# An antibody Fv against a BamE domain-containing protein

The target, an outer membrane protein assembly factor BamE domain-containing protein from Gammaproteobacteria: MNIYPKVGIDNIQLGMNRRQVTDILGEPLEINTEKGDVEWVYTQNLELSFQREDLYLLGVITIGCKSARLYSKRIIGCNEGELTNIFPFLSLEDDFEEFGKDYVSQEKELSVWVTDGNVTNVSIFPEYDSTGEIPIWPKLSTVQI

The starting Fv: VH: QVQLVQSGGGLVKPGGSLRLSCAASGFTFSKRWMSWIRQAPGKGLEWVSDINSDGSDIEYADFVKGRLTISRDNVKNSMYLHMNSLRVEDTAVYYCARGSGALTVWGQGTLVTVSA VL: EIVMTQSPGTLSLSPGETATLSCRASQMVDELFVAWYQQRRGQAPRLLIYGNSRRLTDTPDRFRGSGSGTDFILTISRLEPEDFAVYYCQYADDYPITFGQGTKLEIK

Predicted starting complex, target first:
Amino acid sequence: MNIYPKVGIDNIQLGMNRRQVTDILGEPLEINTEKGDVEWVYTQNLELSFQREDLYLLGVITIGCKSARLYSKRIIGCNEGELTNIFPFLSLEDDFEEFGKDYVSQEKELSVWVTDGNVTNVSIFPEYDSTGEIPIWPKLSTVQI
Amino acid sequence: QVQLVQSGGGLVKPGGSLRLSCAASGFTFSKRWMSWIRQAPGKGLEWVSDINSDGSDIEYADFVKGRLTISRDNVKNSMYLHMNSLRVEDTAVYYCARGSGALTVWGQGTLVTVSA
Amino acid sequence: EIVMTQSPGTLSLSPGETATLSCRASQMVDELFVAWYQQRRGQAPRLLIYGNSRRLTDTPDRFRGSGSGTDFILTISRLEPEDFAVYYCQYADDYPITFGQGTKLEIK
Repeated sequence: MNIYPKVGIDNIQLGMNRRQVTDILGEPLEINTEKGDVEWVYTQNLELSFQREDLYLLGVITIGCKSARLYSKRIIGCNEGELTNIFPFLSLEDDFEEFGKDYVSQEKELSVWVTDGNVTNVSIFPEYDSTGEIPIWPKLSTVQI
Repeated sequence: QVQLVQSGGGLVKPGGSLRLSCAASGFTFSKRWMSWIRQAPGKGLEWVSDINSDGSDIEYADFVKGRLTISRDNVKNSMYLHMNSLRVEDTAVYYCARGSGALTVWGQGTLVTVSA
Repeated sequence: EIVMTQSPGTLSLSPGETATLSCRASQMVDELFVAWYQQRRGQAPRLLIYGNSRRLTDTPDRFRGSGSGTDFILTISRLEPEDFAVYYCQYADDYPITFGQGTKLEIK
């Protein structure tokens, strides 16, 4: 599985609707709804978020699969001590001590969560417009996966 | 002190084999990516291969063509480059280094000479 | 594959002067994957700068990295005798990882 910042993962793009996702991945294992926002949980630690404010387009992909690659390198399980050396676009955003740390890149629109000194998941987001409020969804012409 | 100590170089005929060794100390070797870089006499640096902490992610330069194999032993804190079917153009100083991309610690280098 | 082309091939200067070493990428690149190395005669290379402008703890502050797009620069102010060496740029966003061909900084 390859992570493409601002775009998606292999067969799944940010900005897809739920039907487009089920046509590719099938039905999720779990569907969680909170305050009208919808999260789908799949095997291999994959979570997809469809928020009401995005008209239920795919707005966040969260990946915890050990085989996932970012810039051609496995990132899940990466040791914190070398994280920003291997992925130099990351910087520490928040440190919650024993609960974990959030490393982010605003330019790449991604977040990397570290627990017990190792990367546990990566979340990717779309690029936003100049107001920071409206997603700029990837073009479907790149769907020739 | 953080250190990489190399061994295993020498003179070999074309088609021959060698194993290069890189012994690590002063850091947690089993948690780090490692790389091989080579430098032909009087030439620049060339990336050869890298390997992640548990050996599950390995990449090679195209010129390797299955002739060189990287491996690691996290019990012995050592990395290896297994070299087979060596060619004259493989003549270089081979460096082990800690990291992938930006290489933070380097071994002293080991000369490999491939000559008829 | 990204080709990194360094210029000049050789730069002759005196201690106390400022060196400007250039590295040009074959296409637009992410500067955060650019690194610079020093190699003194008979020694292994040494990482000076990664992430375009981030010095390692033991890298003197007279070494400065900058640039964007296709053009990257290593500036070495107030040259010391130990700074006369070969310098390599590196690009490493994907495989293969590539180095420039080097710039030799020699004493005039």

The target site comprises helical Thr84 to Ile86 and loop residues around Arg69 to Arg74, Asn79 to Glu82, Pro88 to Leu90, Glu107 and Lys108. Numbering is sequential along each chain. All structures and binding changes are computed, not measured. Each design is compared with the reference, the best design so far.

## CDR-H3 and the target helix

Q: Suppose heavy-chain Ala102 to Ile is introduced. What happens to binding?

A: It likely weakens sharply. Ala102, in CDR-H3, only grazes target Asn85, and with Ile no reliable complex emerges. The branched side chain may lack room.

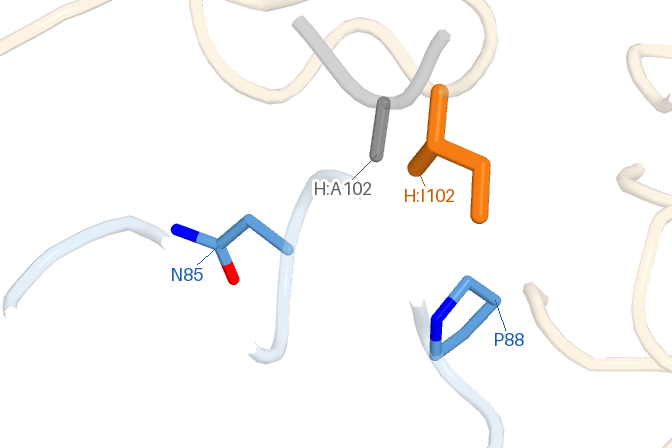
Heavy-chain Ala102 to Ile near target Asn85 and Pro88, with the old side chain gray, the new orange and the target blue. Dashes in these pictures mark polar contacts in a single prediction; the text follows the consensus of the predictions, so the two can differ.

Q: Predict the effect of heavy-chain Thr104 to Glu on complex formation.

A: It is predicted to be favored, and this design becomes the reference. Like Thr, Glu only brushes target Asn85. However, heavy-chain Ser100 now packs against target Ile86, and heavy-chain Ala102 gains packing and a backbone-to-backbone hydrogen bond with Asn85. The benefit may come from how CDR-H3 settles.

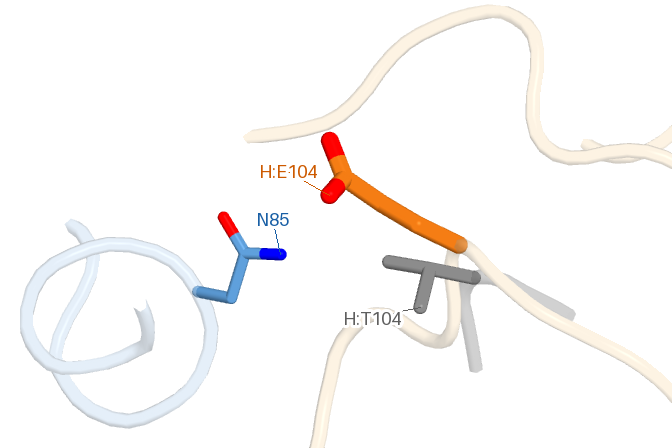
Heavy-chain Thr104 to Glu beside target Asn85.

Q: How does heavy-chain Ala102 to Ile look with Glu104 present?

A: Very poor: predicted binding falls steeply. Ala102 now sits snugly against target Asn85, and Ile again gives no dependable pose, consistent with crowding.

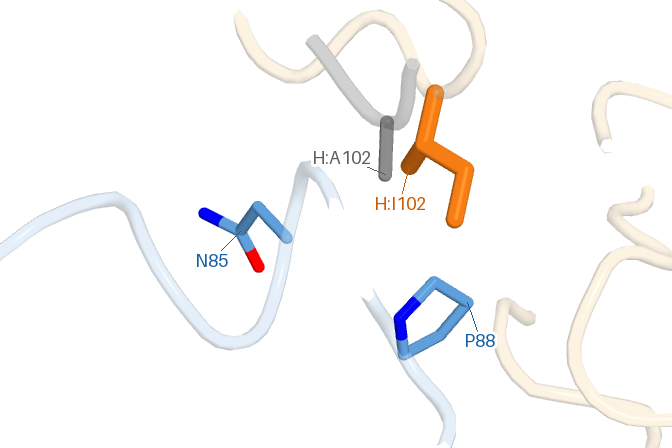
Heavy-chain Ala102 to Ile near target Asn85 and Pro88.

Q: Suppose heavy-chain Arg32 to Phe accompanies Ala102 to Ile. What follows?

A: Binding probably weakens greatly, with no trustworthy pose. Arg32, in CDR-H1, lies against target Gly81 and Glu82, where Phe would remove a complementary charge. Since Ile102 alone is so damaging, Phe's effect remains unknown.

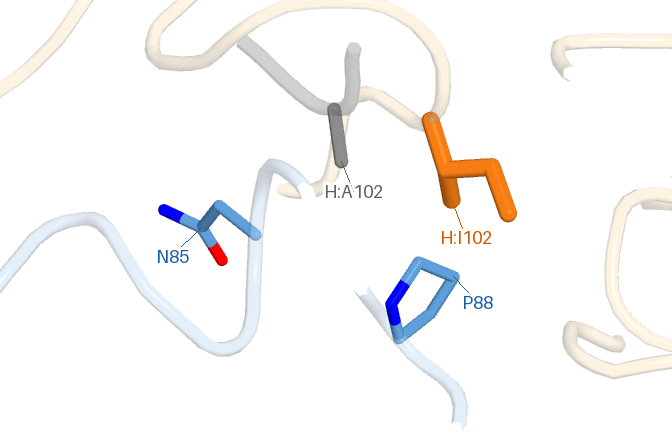
Heavy-chain Ala102 to Ile, from the double mutant, near target Asn85 and Pro88.

## The loops flanking the helix

Q: Predict the outcome of light-chain Asp30 to Tyr with Gly51 to Thr.

A: Complex formation is predicted to be strongly disfavored, and no convincing pose appears. Tyr cannot keep the salt bridge from Asp30, in CDR-L1, to target Lys108. Thr adds bulk in CDR-L2, where Gly51 skims target Pro88. Either could be responsible.

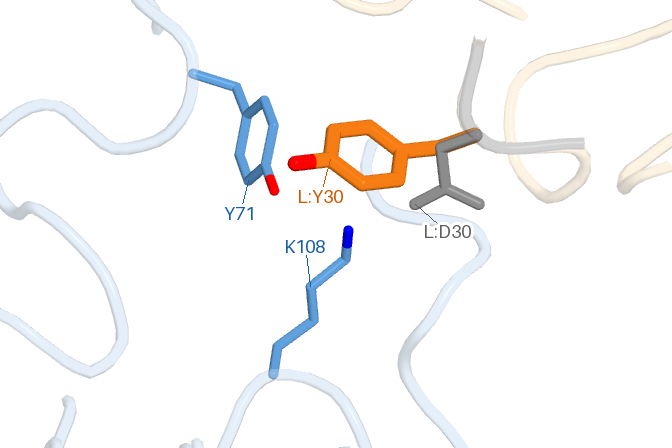
Light-chain Asp30 to Tyr, laid onto the reference pose, with target Tyr71 and Lys108.

Q: How does heavy-chain Trp33 to Tyr with Ser100 to Val look?

A: Much worse for predicted binding. Tyr33 keeps the backbone hydrogen bond to target Glu82 and packing on Ile86, but the smaller ring no longer packs against Lys73 or Glu82. Val100 packs on both Lys73 and Ile86, yet lacks Ser's hydrogen bond to Lys73.

Elsewhere, heavy-chain Asp57 and Ala102 lose hydrogen bonds to the target backbone, and Arg32 leaves target Gly81. The two mutations' effects cannot be separated.

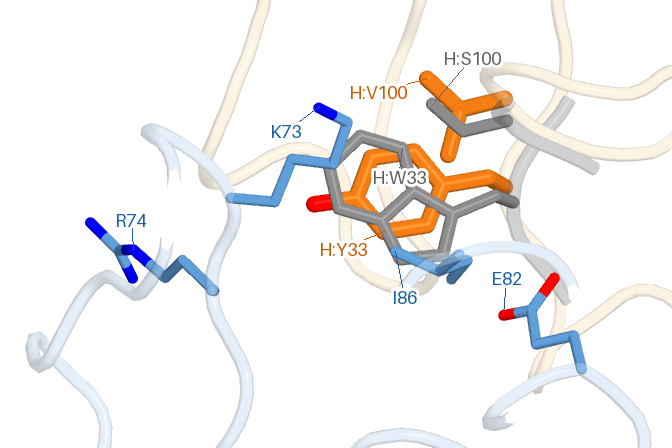
Heavy-chain Trp33 to Tyr and Ser100 to Val among target Lys73, Arg74, Glu82 and Ile86.

Q: Suppose light-chain Tyr95 to Thr is introduced. What happens?

A: Binding likely drops sharply, and the pose becomes uncertain. Tyr95, in CDR-L3, rests against target Ser72 and Lys73. Thr is probably too short to replace that broad aromatic surface.

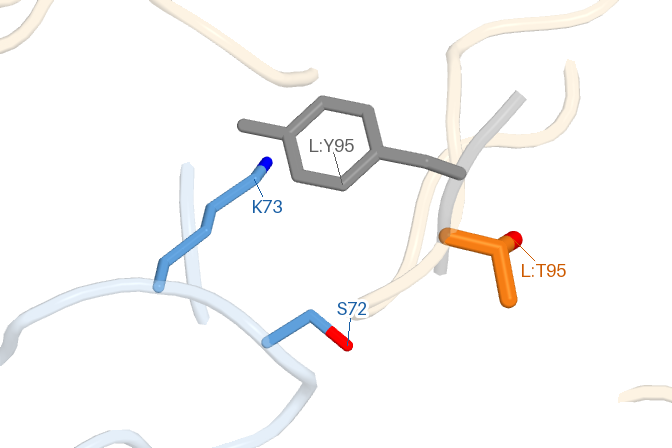
Light-chain Tyr95 to Thr, laid onto the reference pose, with target Ser72 and Lys73.

Q: Predict the outcome of heavy-chain Gly101 to Thr with light-chain Leu32 to Tyr.

A: Complex formation is predicted to be favored, making this the reference. Gly101 hardly meets target Lys73 and Asn85, whereas Thr hydrogen-bonds to the Ile86 backbone and packs on Ile86 and Pro88. Leu32 packs on target Pro88 and Phe89; the longer Tyr keeps Phe89, reaches Glu107 and Lys108, and hydrogen-bonds to Glu107.

Heavy-chain Arg32 gains a hydrogen bond to the target Gly81 backbone, while Ser100 loses its packing on Ile86 and Ala102 its hold on Asn85. Either mutation, or both, may supply the gain.

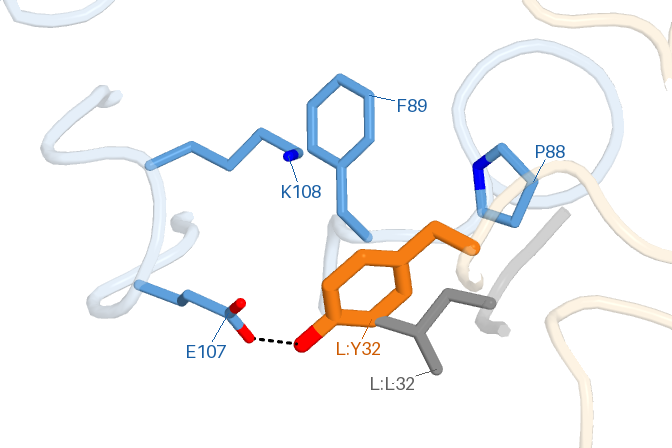
Light-chain Leu32 to Tyr with target Pro88, Phe89, Glu107 and Lys108.

## Polar contacts across the site

Q: How does heavy-chain Ser100 to Asp with Glu104 to Gln look?

A: Very poor: modelled binding deteriorates, leaving no reliable pose. In the reference, Ser100 lightly touches target Lys73, Asn85 and Ile86, while Glu104 now packs against and hydrogen-bonds to Asn85. Moving the negative charge along CDR-H3 might unsettle the loop, but these contacts give no clear explanation.

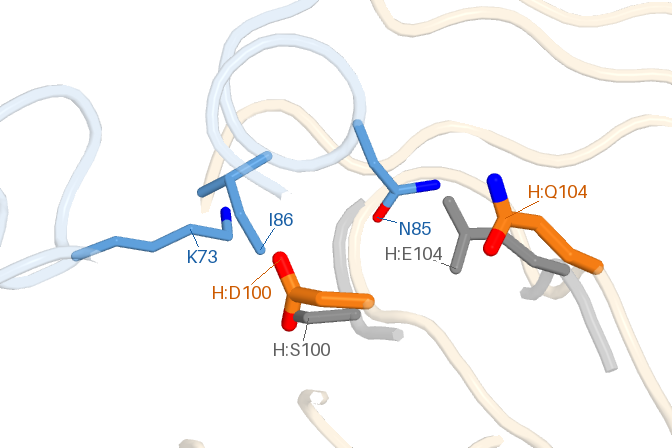
Heavy-chain Ser100 to Asp and Glu104 to Gln near target Lys73, Asn85 and Ile86.

Q: Suppose heavy-chain Ser56 to Thr is introduced. What changes?

A: Binding probably changes little, so the reference stays. Both residues only graze target Arg74 from CDR-H2, suggesting room for the extra methyl. Light-chain Tyr95 picks up packing on target Lys73 without evident benefit.

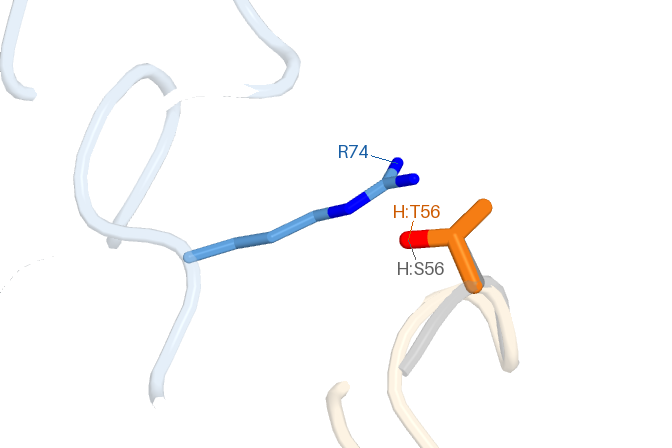
Heavy-chain Ser56 to Thr beside target Arg74.

Q: Predict the outcome of heavy-chain Asp57 to Leu with light-chain Asp30 to Tyr.

A: Complex formation is predicted to be strongly disfavored, with no credible pose. Asp57, in CDR-H2, forms a salt bridge with target Arg69, packs on Arg74 and hydrogen-bonds to its backbone. Leu's side chain can make neither polar interaction, and Tyr30 again forfeits the bridge to target Lys108. Both losses plausibly matter, though neither is tested alone.

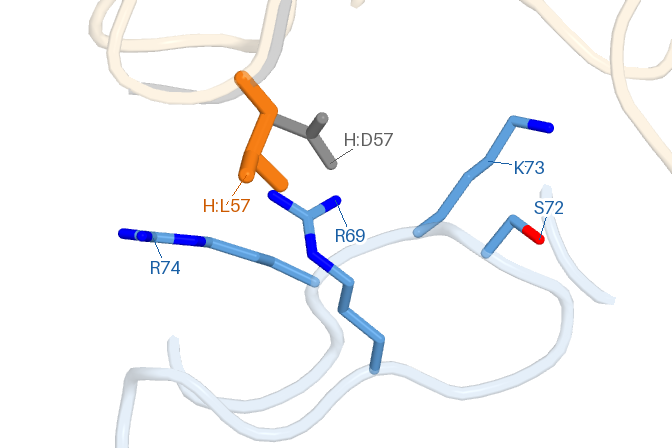
Heavy-chain Asp57 to Leu, laid onto the reference pose, with target Arg69, Ser72, Lys73 and Arg74.

Q: How does light-chain Tyr32 to Lys look for binding?

A: Far worse in the prediction, with no dependable pose. Lys might pair with target Glu107, but it gives up the ring that packs against Phe89, Glu107 and Lys108, and Lys108 may repel it.

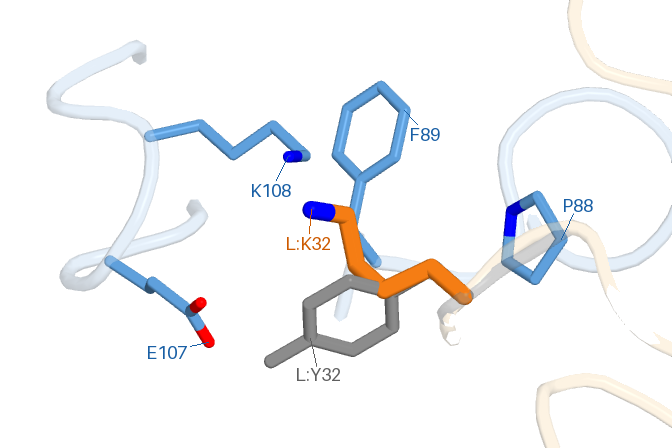
Light-chain Tyr32 to Lys, laid onto the reference pose, with target Pro88, Phe89, Glu107 and Lys108.

Q: Suppose heavy-chain Lys31 to Asp and light-chain Asp93 to Glu are introduced. What happens?

A: Binding likely improves, and this becomes the reference. Lys31, in CDR-H1, only packs on target Asn79; Asp adds a hydrogen bond to it. In CDR-L3, Asp93 scarcely reaches target Tyr71, whereas the longer Glu packs against it. Light-chain Tyr95 also gains packing on target Lys73. The credit belongs to the pair.

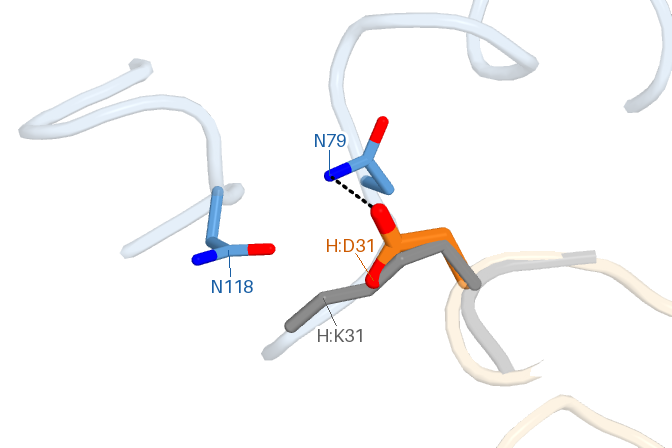
Heavy-chain Lys31 to Asp near target Asn79 and Asn118.

Q: Predict the outcome of heavy-chain Thr101 to Ser with light-chain Tyr32 to Leu.

A: Complex formation is predicted to be strongly disfavored. Ser keeps both interactions with target Ile86 but, lacking Thr's methyl, loses Pro88. Leu packs on target Pro88 and Phe89 but loses Glu107 and Lys108, including the hydrogen bond.

Heavy-chain Ala102 gains a backbone hydrogen bond to target Asn85, while Asp31 loses its bond to Asn79 and light-chain Tyr50 leaves Pro88. Reduced coverage at either mutated position could explain the decline.

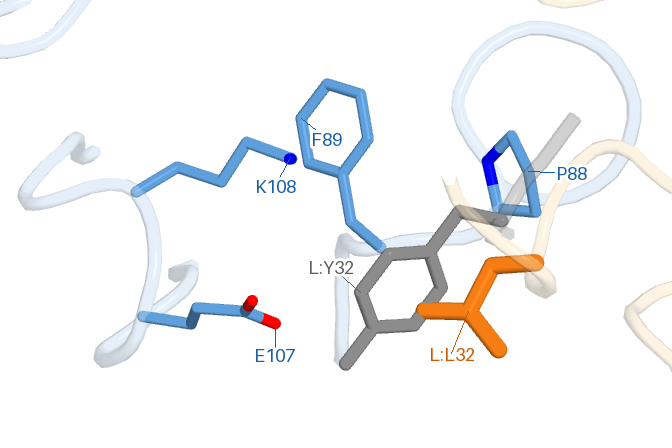
Light-chain Tyr32 to Leu with target Pro88, Phe89, Glu107 and Lys108.

## What the target wants

The best design carries heavy-chain Asp31, Thr101 and Glu104 with light-chain Tyr32 and Glu93: VH: QVQLVQSGGGLVKPGGSLRLSCAASGFTFSDRWMSWIRQAPGKGLEWVSDINSDGSDIEYADFVKGRLTISRDNVKNSMYLHMNSLRVEDTAVYYCARGSTALEVWGQGTLVTVSA VL: EIVMTQSPGTLSLSPGETATLSCRASQMVDEYFVAWYQQRRGQAPRLLIYGNSRRLTDTPDRFRGSGSGTDFILTISRLEPEDFAVYYCQYAEDYPITFGQGTKLEIK

Its modelled interface is confident, and it is predicted to bind far better than the starting Fv.

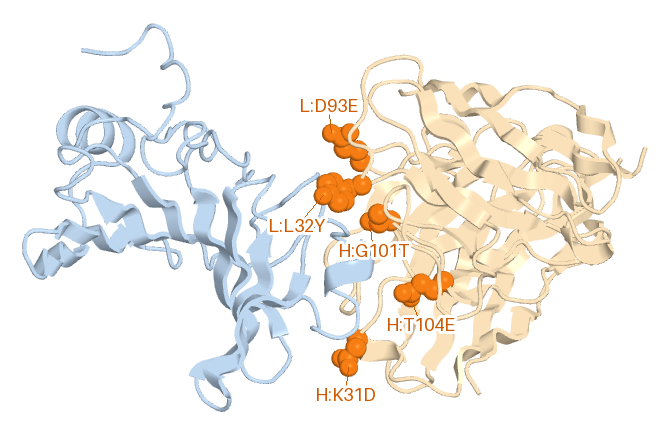
The final complex, with the target pale blue, the binder pale orange and the mutated side chains as orange spheres.

The predictions favor broad aromatic side chains: light-chain Tyr95 on target Ser72 and Lys73, light-chain Tyr32 spanning Pro88 to Lys108, and heavy-chain Trp33 on Lys73 and Ile86. Along the target helix, they favor small Ala102, hydrogen-bonding Thr101 and acidic Glu104 in the heavy chain.

Around this core, the favored design places heavy-chain Asp57 at target Arg69, heavy-chain Asp31 at Asn79, light-chain Asp30 at Lys108 and light-chain Glu93 at Tyr71. Heavy-chain position 56 accepts Ser or Thr.

The clearest predicted liabilities, each tested alone, are Ile at heavy-chain 102, Thr at light-chain 95 and Lys at light-chain 32. Removing the salt bridges or shrinking Trp33 or Thr101 also looks risky, although that evidence comes only from paired mutations.